# Side-chain requirements of a nanobody directed at an archaeal universal stress protein

The surface covered by the nanobody (VHH) centred on a β-strand of its target, a universal stress protein from Archaea. It extended over the following loop and onto two flanking helices, mixing exposed backbone with charged and hydrophobic side chains.

Target sequence: MRILVPIADRKLGFRALDVAIDEAKLRNWKVVVMCSLPGGDKTTSEDVERAENLLNEAVEIAKSKGVDAEKVLSVRGKGAGEDIVSFSEEIKAEMIVMGCGIVKDQFTHELRDTTKYVILNSKKPVILVK

Starting nanobody sequence: EVQLVESGGGVVQPGGSLRLSCVASRITRTFSQYAWYRQTPGNQRDWLATIGYLGNADYADSVKGRFTVSRDNAKNTVYLQMNSLRPEDTALYYCRDQSEFYWGQGTLVTVSS

Folding the sequences together gives this model.
């Protein structure tokens, strides 16, 4: 049984990872850590390498805490939220644990598009981590 | 560790077709994504297509409608069917396992009259 953990950075992403590790430990489940990158001209070789390093680090964190972990770098022609939801179904994930993406400034306090899409479209339980 | 071998490259005239193959061995995971990339000298590798374990595919706009990625899980093989080839498609083509983070040798496609 698997928890899908989409990450994009070390800050919010690794906070989400820590929550997912705790949940997996309680259930004797594994984590699948995912980066979702847009394909085409939008993504450079440096972006890919950065995502790979992030995923390698995430897997090492999970393993150091005694949780079995896998990694995936997904390069897509669709939105990140759609990629996350479809991949969760492909791997038969039991839940999604991810950072709560927020846009906040003087006049705005909204969820980011990826977060909105996952909330609205996932049939799996979702834990949003702040 | 997973080992990938690309093949099927060659010389073809504009408007022609080729089918590339990527054979995976030493597979240790149940769920896998594979992607095709290409590279011209002096440039980074460009993403072309991704295929998931269940066969769902995504394509770069530059090849959508001309290229089709597919997989045969019984043979551990990923295919790239390339149609309506143009001189701009001349490149070294790579297949990649999206969980293993390394590159194979590639297979060369030359589109020239």
């Amino acid at each position: 049984m698997r928890i899908l953990v989409p990450i994009a950075d070390r800050k919010l992403g690794f906070r989400a990872l820590d929550v997912a590790i705790d949940e997996a430990k309680l259930r004797n489940w594994k984590v699948v850590v995912m980066c979702s990158l847009p394909g085409g001209d939008k993504t450079t070789s440096e972006d890919v390498e950065r995502a790979e390093n992030l995923l390698n680090e995430a897997v090492e964190i999970a393993k150091s805490k005694g949780v079995d972990a896998e990694k995936v770098l997904s390069v897509r022609g669709k939105g990140a939220g759609e990629d996350i939801v479809s991949f969760s179904e492909e791997i038969k994930a039991e839940m999604i644990v991810m950072g709560c993406g927020i846009v906040k400034d003087q006049f705005t306090h909204e969820l980011r598009d990826t977060t909105k899409y996952v909330i609205l479209n996932s049939k799996k339980p979702v834990i949003l981590v702040k | 560790e997973v080992q990938l071998v690309e093949s099927g490259g060659g010389v073809v005239q504009p408007g022609g077709s080729l089918r590339l193959s990527c054979v995976a061995s030493r597979i240790t995971r149940t769920f896998s994504q594979y992607a095709w990339y290409r590279q011209t000298p002096g440039n980074q590798r460009d993403w072309l297509a991704t295929i998931g374990y269940l066969g769902n595919a995504d394509y770069a706009d530059s090849v959508k409608g001309r290229f089709t990625v597919s997989r045969d899980n019984a043979k551990n093989t990923v295919y790239l069917q390339m149609n309506s080839l143009r001189p701009e498609d001349t490149a070294l083509y790579y297949c990649r396992d999206q969980s293993e983070f390394y590159w194979g040798q590639g297979t060369l496609v030359t589109v020239s009259s």

All structures and binding outcomes described here were computational estimates, and none was measured. In each round, mutations were made in the best nanobody so far, termed the parent sequence, and judged against it. Residues are numbered sequentially along each chain, not by an antibody scheme.

## 1. Gln33→Pro/Ser99→Asn

Gln33 in CDR1 hydrogen-bonded to target Ser74, and Ser99 in CDR3 to the backbone of target Lys71. With both replaced, predicted affinity fell steeply, and the parent sequence was kept. The variant could not be placed reliably on the target. Proline lacks a backbone NH and may have distorted the end of CDR1, although its effect was not isolated.

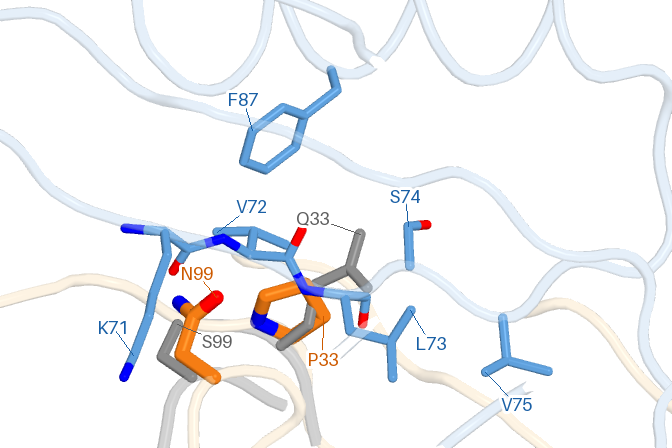
Gln33→Pro/Ser99→Asn laid onto the parent's pose near target Lys71 and Ser74, with old side chains gray, new ones orange and target residues blue. Only one of the repeated predictions is pictured each time, with dashes for its possible hydrogen bonds; some don't hold up in repeat predictions, and the text doesn't count them.

## 2. Phe31→Leu/Phe101→Tyr

Phe31 in CDR1 rested on target Ile91, while Phe101 in CDR3 lay against target Glu52, Leu55, Asn56, Lys71 and Leu73. The variant was expected to be a much weaker binder and was discarded. No dependable binding geometry emerged. Removing one aromatic ring and adding a hydroxyl to the other may have compromised hydrophobic packing.

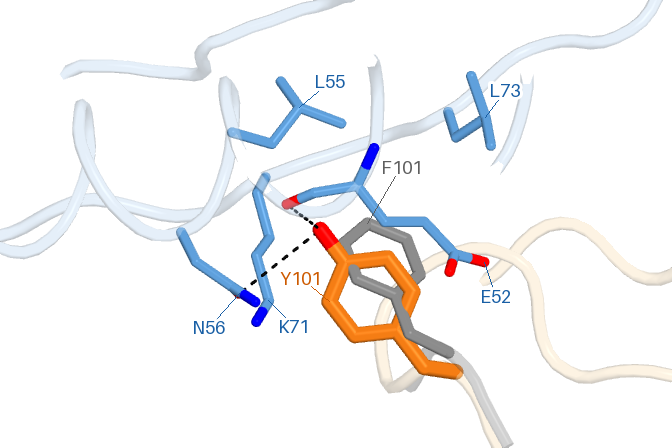
Phe101→Tyr among target Glu52, Leu55, Asn56, Lys71 and Leu73.

## 3. Gly52→Asn/Leu54→Lys

In CDR2, Gly52 grazed target Glu90 and Leu54 packed against it. The pair of mutations was computed to be strongly unfavorable and was not retained. Lys54 still lay against the glutamate, but Asn52 found no lasting partner, and binder Tyr53 lost its backbone hydrogen bond to target Glu90, suggesting a shifted loop.

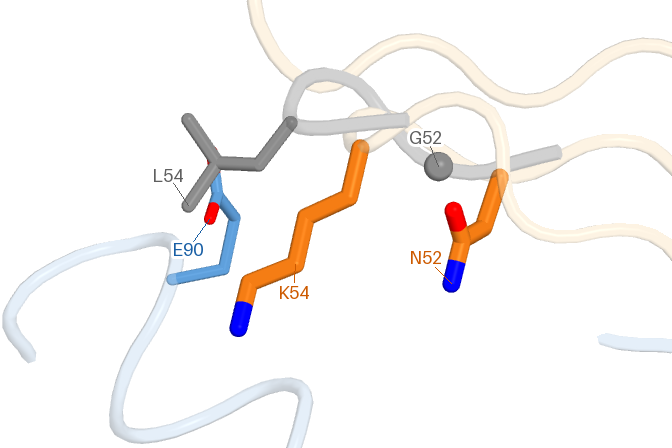
Gly52→Asn/Leu54→Lys beside target Glu90.

## 4. Gly52→Lys/Asp58→His

Gly52, at the fringe of target Glu90, was mutated together with CDR2 residue Asp58, which contacted target Arg76 and Gly77 and hydrogen-bonded to the latter's backbone. Predicted affinity fell, leaving the parent sequence in place. Lys52 formed a salt bridge with target Asp83, whereas His58 only brushed Gly77. The new charge pair apparently did not compensate for a looser hold on the target loop.

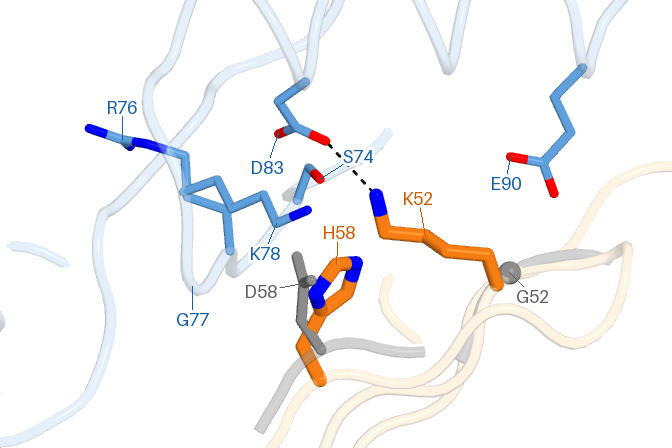
Gly52→Lys/Asp58→His with target Arg76, Gly77, Asp83 and Glu90.

## 5. Phe31→Ile/Asp58→Asn

This round replaced the ring lying on target Ile91 and neutralized the carboxylate beside target Arg76 and Gly77. The changes were expected to hurt considerably and were dropped. Ile31 scarcely reached target Phe87 and Ile91, and Asn58 stayed against Arg76 without bonding to Gly77. Either the shorter hydrophobic side chain or the lost charge could have been responsible.

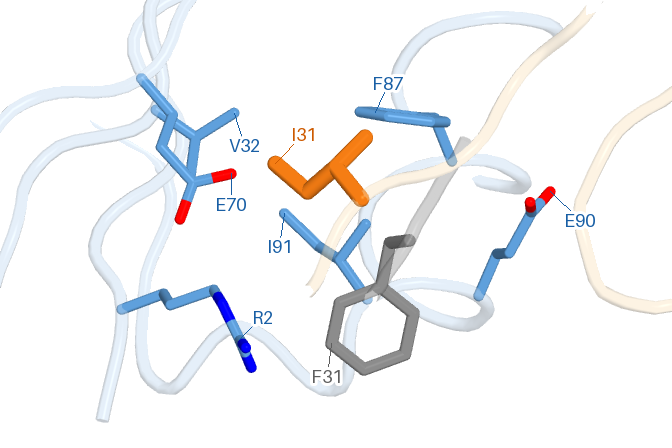
Phe31→Ile near target Arg2, Phe87 and Ile91.

## 6. Arg29→Ser/Gln33→Met

Within CDR1, Arg29 had no persistent partner, and Gln33 hydrogen-bonded to target Ser74. Predicted affinity rose, and the variant became the parent sequence. Met33 packed against target Val72, Ser74 and Phe87, while Ser29 lightly touched target Glu70. A flexible, nonpolar side chain probably suited this largely hydrophobic patch between strand and helix, although the two mutations were not separated and contacts also shifted elsewhere.

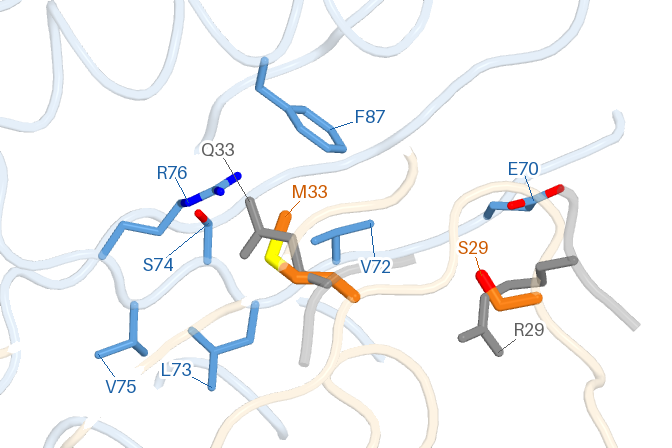
Arg29→Ser/Gln33→Met with target Glu70, Val72, Ser74 and Phe87.

## 7. Asn56→Arg/Ser99→Asn

Asn56 in CDR2 hydrogen-bonded to target Glu90 and, through its backbone, to target Arg76; Ser99 bonded to the backbone of target Lys71. The resulting nanobody was expected to be a stronger binder, and both mutations were carried forward. Arg56 hydrogen-bonded to target Ser86, and Asn99 preserved the serine's bond. The benefit may have been indirect, since binder Glu100 gained a salt bridge with target Lys71 and binder Asp58 recovered a bond to target Gly77 lost in round 6.

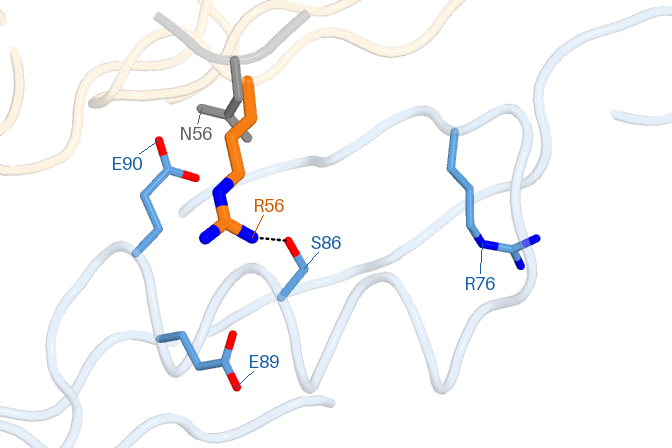
Asn56→Arg near target Arg76, Ser86 and Glu90.

## 8. Thr30→Asp/Asp58→Ser

Thr30 in CDR1 hydrogen-bonded to target Glu70 through both backbone and side chain. Asp58 bonded to target Gly77 and formed a salt bridge with target Lys78. Replacing them was computed to be unfavorable, so the parent sequence stood. Asp30 paired with target Arg2 instead, plausibly repelled by Glu70, and Ser58 kept only the packing against target Arg76, having no charge to offer this basic stretch.

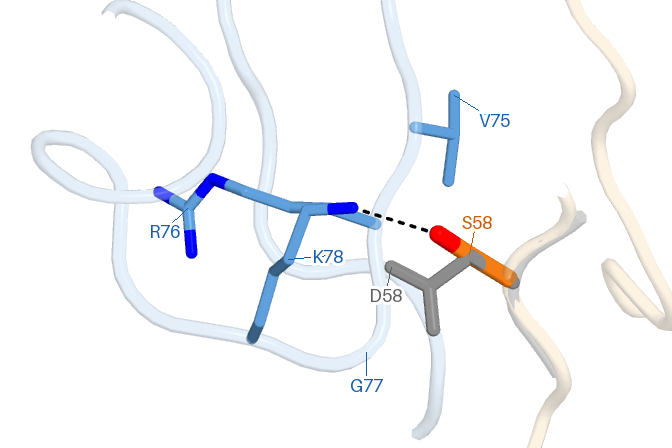
Asp58→Ser beside target Arg76, Gly77 and Lys78.

## 9. Met33→Phe/Asn99→Ser

Met33 lay against target Val72, Ser74 and Phe87, and Asn99 bonded to the backbone of target Lys71. A large fall in predicted affinity followed, and neither mutation was kept. Ser99 maintained the backbone bond, whereas Phe33 contacted target Val72, Phe87 and Glu90 but left Ser74. The rigid ring may have fitted the patch less well than methionine.

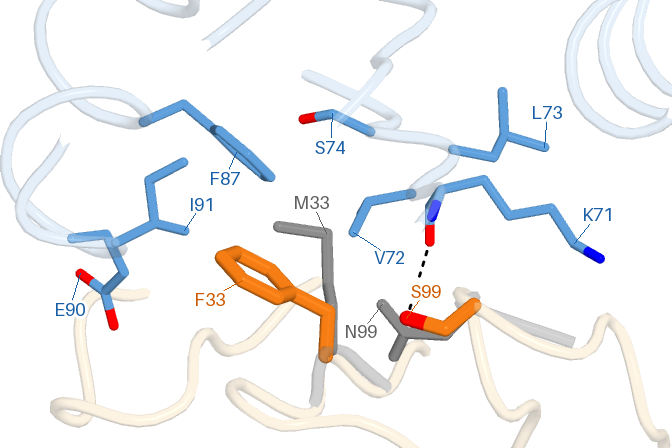
Met33→Phe/Asn99→Ser with target Lys71, Val72, Ser74, Phe87 and Glu90.

## 10. Gly52→Thr/Arg56→Lys

Gly52 made only glancing contact with target Glu90, and Arg56 hydrogen-bonded to target Ser86. Together the mutations were expected to help, and they entered the parent sequence. Thr52 both packed against Glu90 and hydrogen-bonded to it, while Lys56 merely skimmed Ser86 and Glu90. A compact hydroxyl donor probably suited the carboxylate, though threonine was not tested alone.

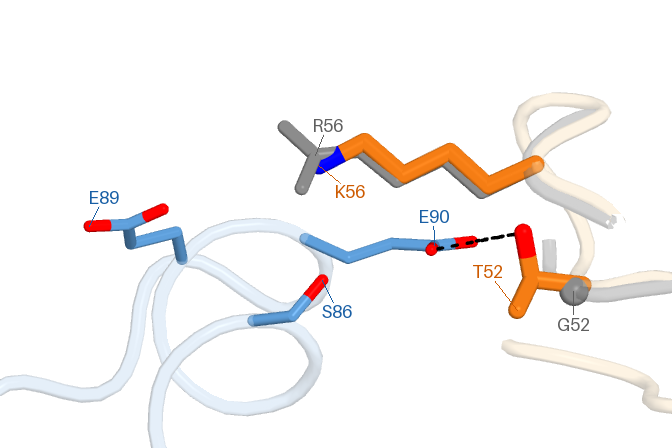
Gly52→Thr/Arg56→Lys near target Ser86, Glu89 and Glu90.

## 11. Leu54→Ile/Asn99→Val

Leu54 engaged target Glu90 by packing and a backbone hydrogen bond, while Asn99 bonded to the backbone of target Lys71. This variant was expected to be a weaker binder and was set aside. Both bonds disappeared, as did the salt bridge from binder Glu100 to target Lys71. Valine has no side-chain donor, and β-branching may also have altered the loop backbones.

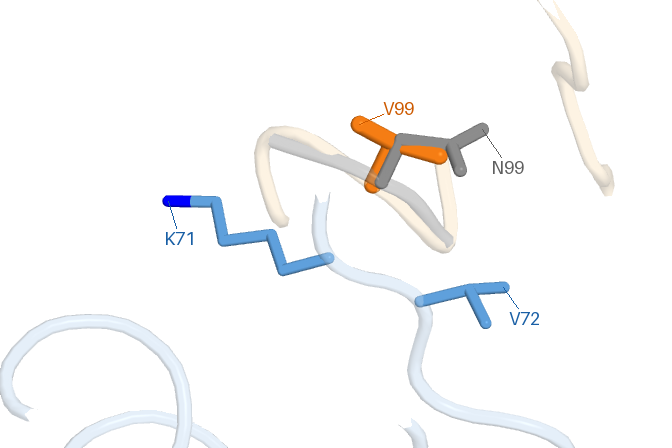
Asn99→Val beside target Lys71 and Val72.

## 12. Phe31→Leu/Phe101→Tyr

The mutations of round 2 recurred in a parent where Phe31 contacted target Arg2 and Ile91, and Phe101 contacted target Glu52, Leu55, Lys71 and Leu73. Predicted affinity again fell sharply, and the pair was rejected. Both new residues kept those partners, with Leu31 adding target Val32 and Glu70. However, binder Thr30 exchanged its bonds to Glu70 for one to Arg2, and binder Thr52 lost its bond to target Glu90. The cost may therefore have arisen in neighbouring polar contacts.

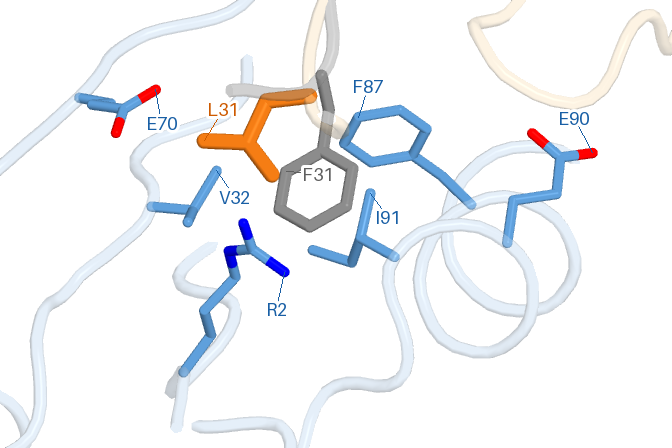
Phe31→Leu among target Arg2, Val32, Glu70 and Ile91.

## 13. Asp58→Trp/Phe101→Ala

Asp58 hydrogen-bonded to the backbone of target Gly77 and Lys78, and Phe101 bridged helix and strand at target Leu55 and Leu73. Their replacement was computed to be highly unfavorable and was not adopted. No credible arrangement of the complex was obtained. Alanine presumably left the hydrophobic site unfilled, while tryptophan may have crowded the loop.

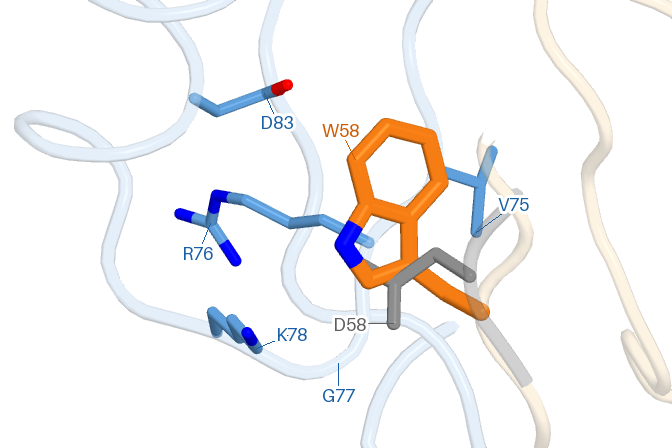
Asp58→Trp with target Arg76, Gly77, Lys78 and Asp83.

## 14. Thr52→Gln/Leu54→Lys

Thr52 and Leu54 each packed against target Glu90 and hydrogen-bonded to it, the leucine through its backbone. The mutations were expected to hurt, and the parent sequence was retained. The longer Gln52 bonded to target Ser86 instead. Lys54 preserved the leucine's contacts but placed a positive charge near target Lys92, a likely source of repulsion.

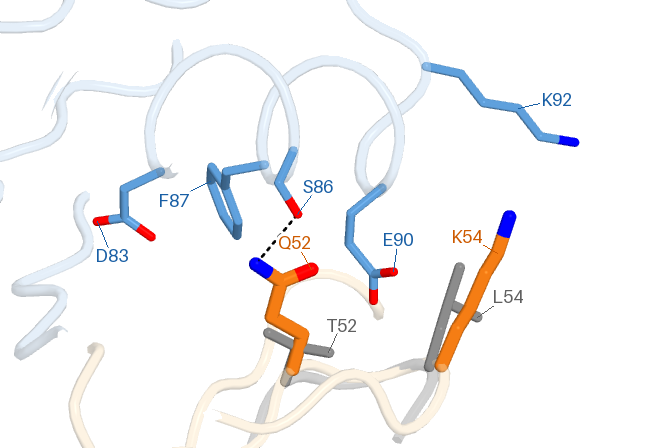
Thr52→Gln/Leu54→Lys near target Ser86, Glu90 and Lys92.

## 15. Arg96→Met/Asn99→Phe

In CDR3, Arg96 formed a salt bridge with target Glu52, and Asn99 bonded to the backbone of target Lys71. The variant, expected to be a far weaker binder, was discarded. Met96 settled against target Val48 and Phe99 against target Lys71 and Val72, while binder Ser29 and Thr30 lost their bonds to target Glu70. Added nonpolar contact seemed a poor substitute for specific polar pairing.

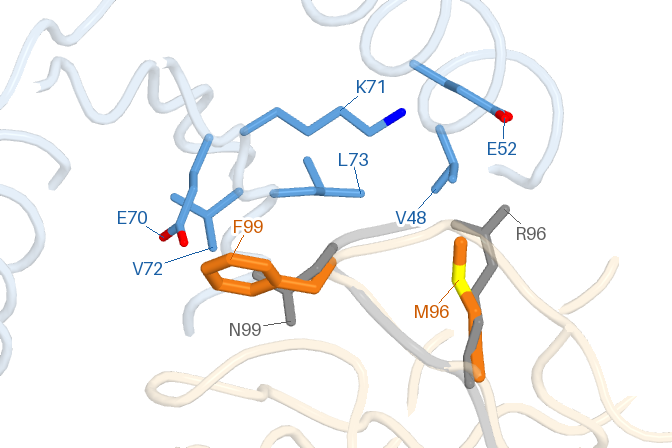
Arg96→Met/Asn99→Phe with target Val48, Glu52, Lys71 and Val72.

## 16. Ser29→Thr/Asp58→Tyr

Ser29 hydrogen-bonded to target Glu70, and Asp58 to the backbone of target Gly77 and Lys78. Predicted affinity fell, and the parent sequence was unchanged. Thr29 hardly reached Glu70. Tyr58 packed against target Arg76 and Lys78 and hydrogen-bonded to the arginine, but gave up the backbone bonds, which a small carboxylate was probably better placed to accept.

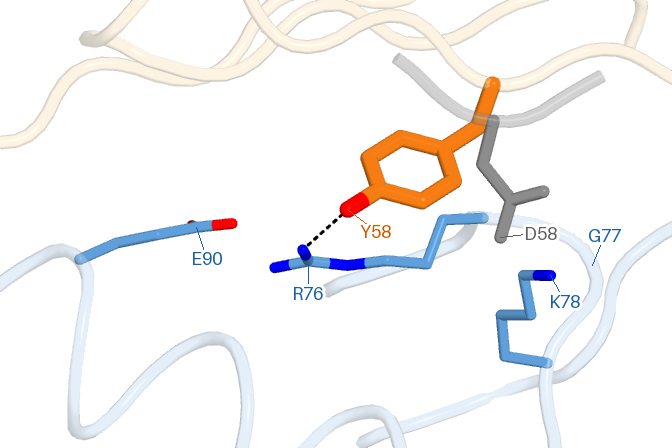
Asp58→Tyr beside target Arg76, Gly77 and Lys78.

## 17. Ser29→Gly/Thr52→Asn

Ser29 and Thr52 hydrogen-bonded to target Glu70 and Glu90, respectively. Mutating both was expected to hurt greatly, and neither change was kept. Gly29 had no stable contact, and Asn52 only grazed Glu90. Losing a hydroxyl donor at each glutamate was the likely cause.

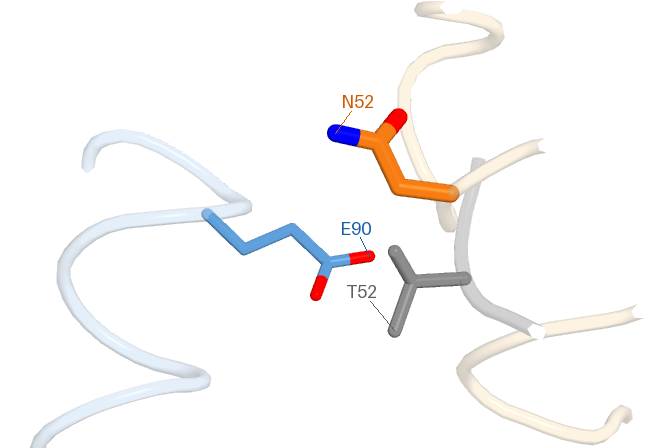
Thr52→Asn beside target Glu90.

## The resulting design and the preferences of the target

The best design was that of round 10, which differed from the start by Arg29→Ser/Gln33→Met/Gly52→Thr/Asn56→Lys/Ser99→Asn and was expected to be a much stronger binder.

Final nanobody sequence: EVQLVESGGGVVQPGGSLRLSCVASRITSTFSMYAWYRQTPGNQRDWLATITYLGKADYADSVKGRFTVSRDNAKNTVYLQMNSLRPEDTALYYCRDQNEFYWGQGTLVTVSS

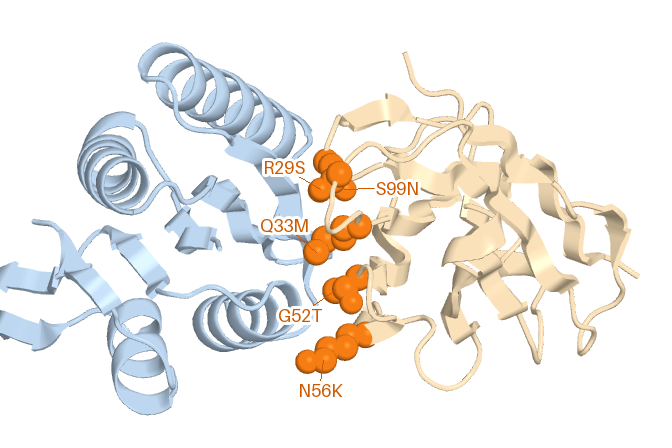
The final complex, with the target pale blue, the binder pale orange and side chains that differ from the start as orange spheres.

Because mutations always came in pairs, preferences at single positions remained inferences. The predictions favored hydrophobic side chains on both sides of the target strand: binder Phe31 against target Arg2 and Ile91, a flexible Met33 against target Val72 and Phe87, and Phe101 against target Leu55 and Leu73. Binder Trp47, Thr50 and Gln98 also engaged this strand, the last by backbone pairing with target Leu73, but were never varied.

Around these, the predictions favored closely matched polar groups. Small hydroxyl residues at binder positions 29 and 30 served target Glu70, while Thr52 and the backbone of binder Tyr53 and Leu54 served target Glu90. Binder Asp58 accepted hydrogen bonds from the target loop, Arg96 paired with target Glu52, and a small donor at position 99 met the backbone of target Lys71. Binder Lys56 made little direct contact.

The predictions disfavored every variant that replaced binder Phe31, Asp58 or Phe101, even conservatively. They also disfavored variants with proline or phenylalanine at position 33, an amide or lysine at 52, lysine or isoleucine at 54, or nonpolar residues at 96 and 99. Above all, they favored filling the hydrophobic patch while preserving hydrogen bonds to the target's glutamates and exposed backbone.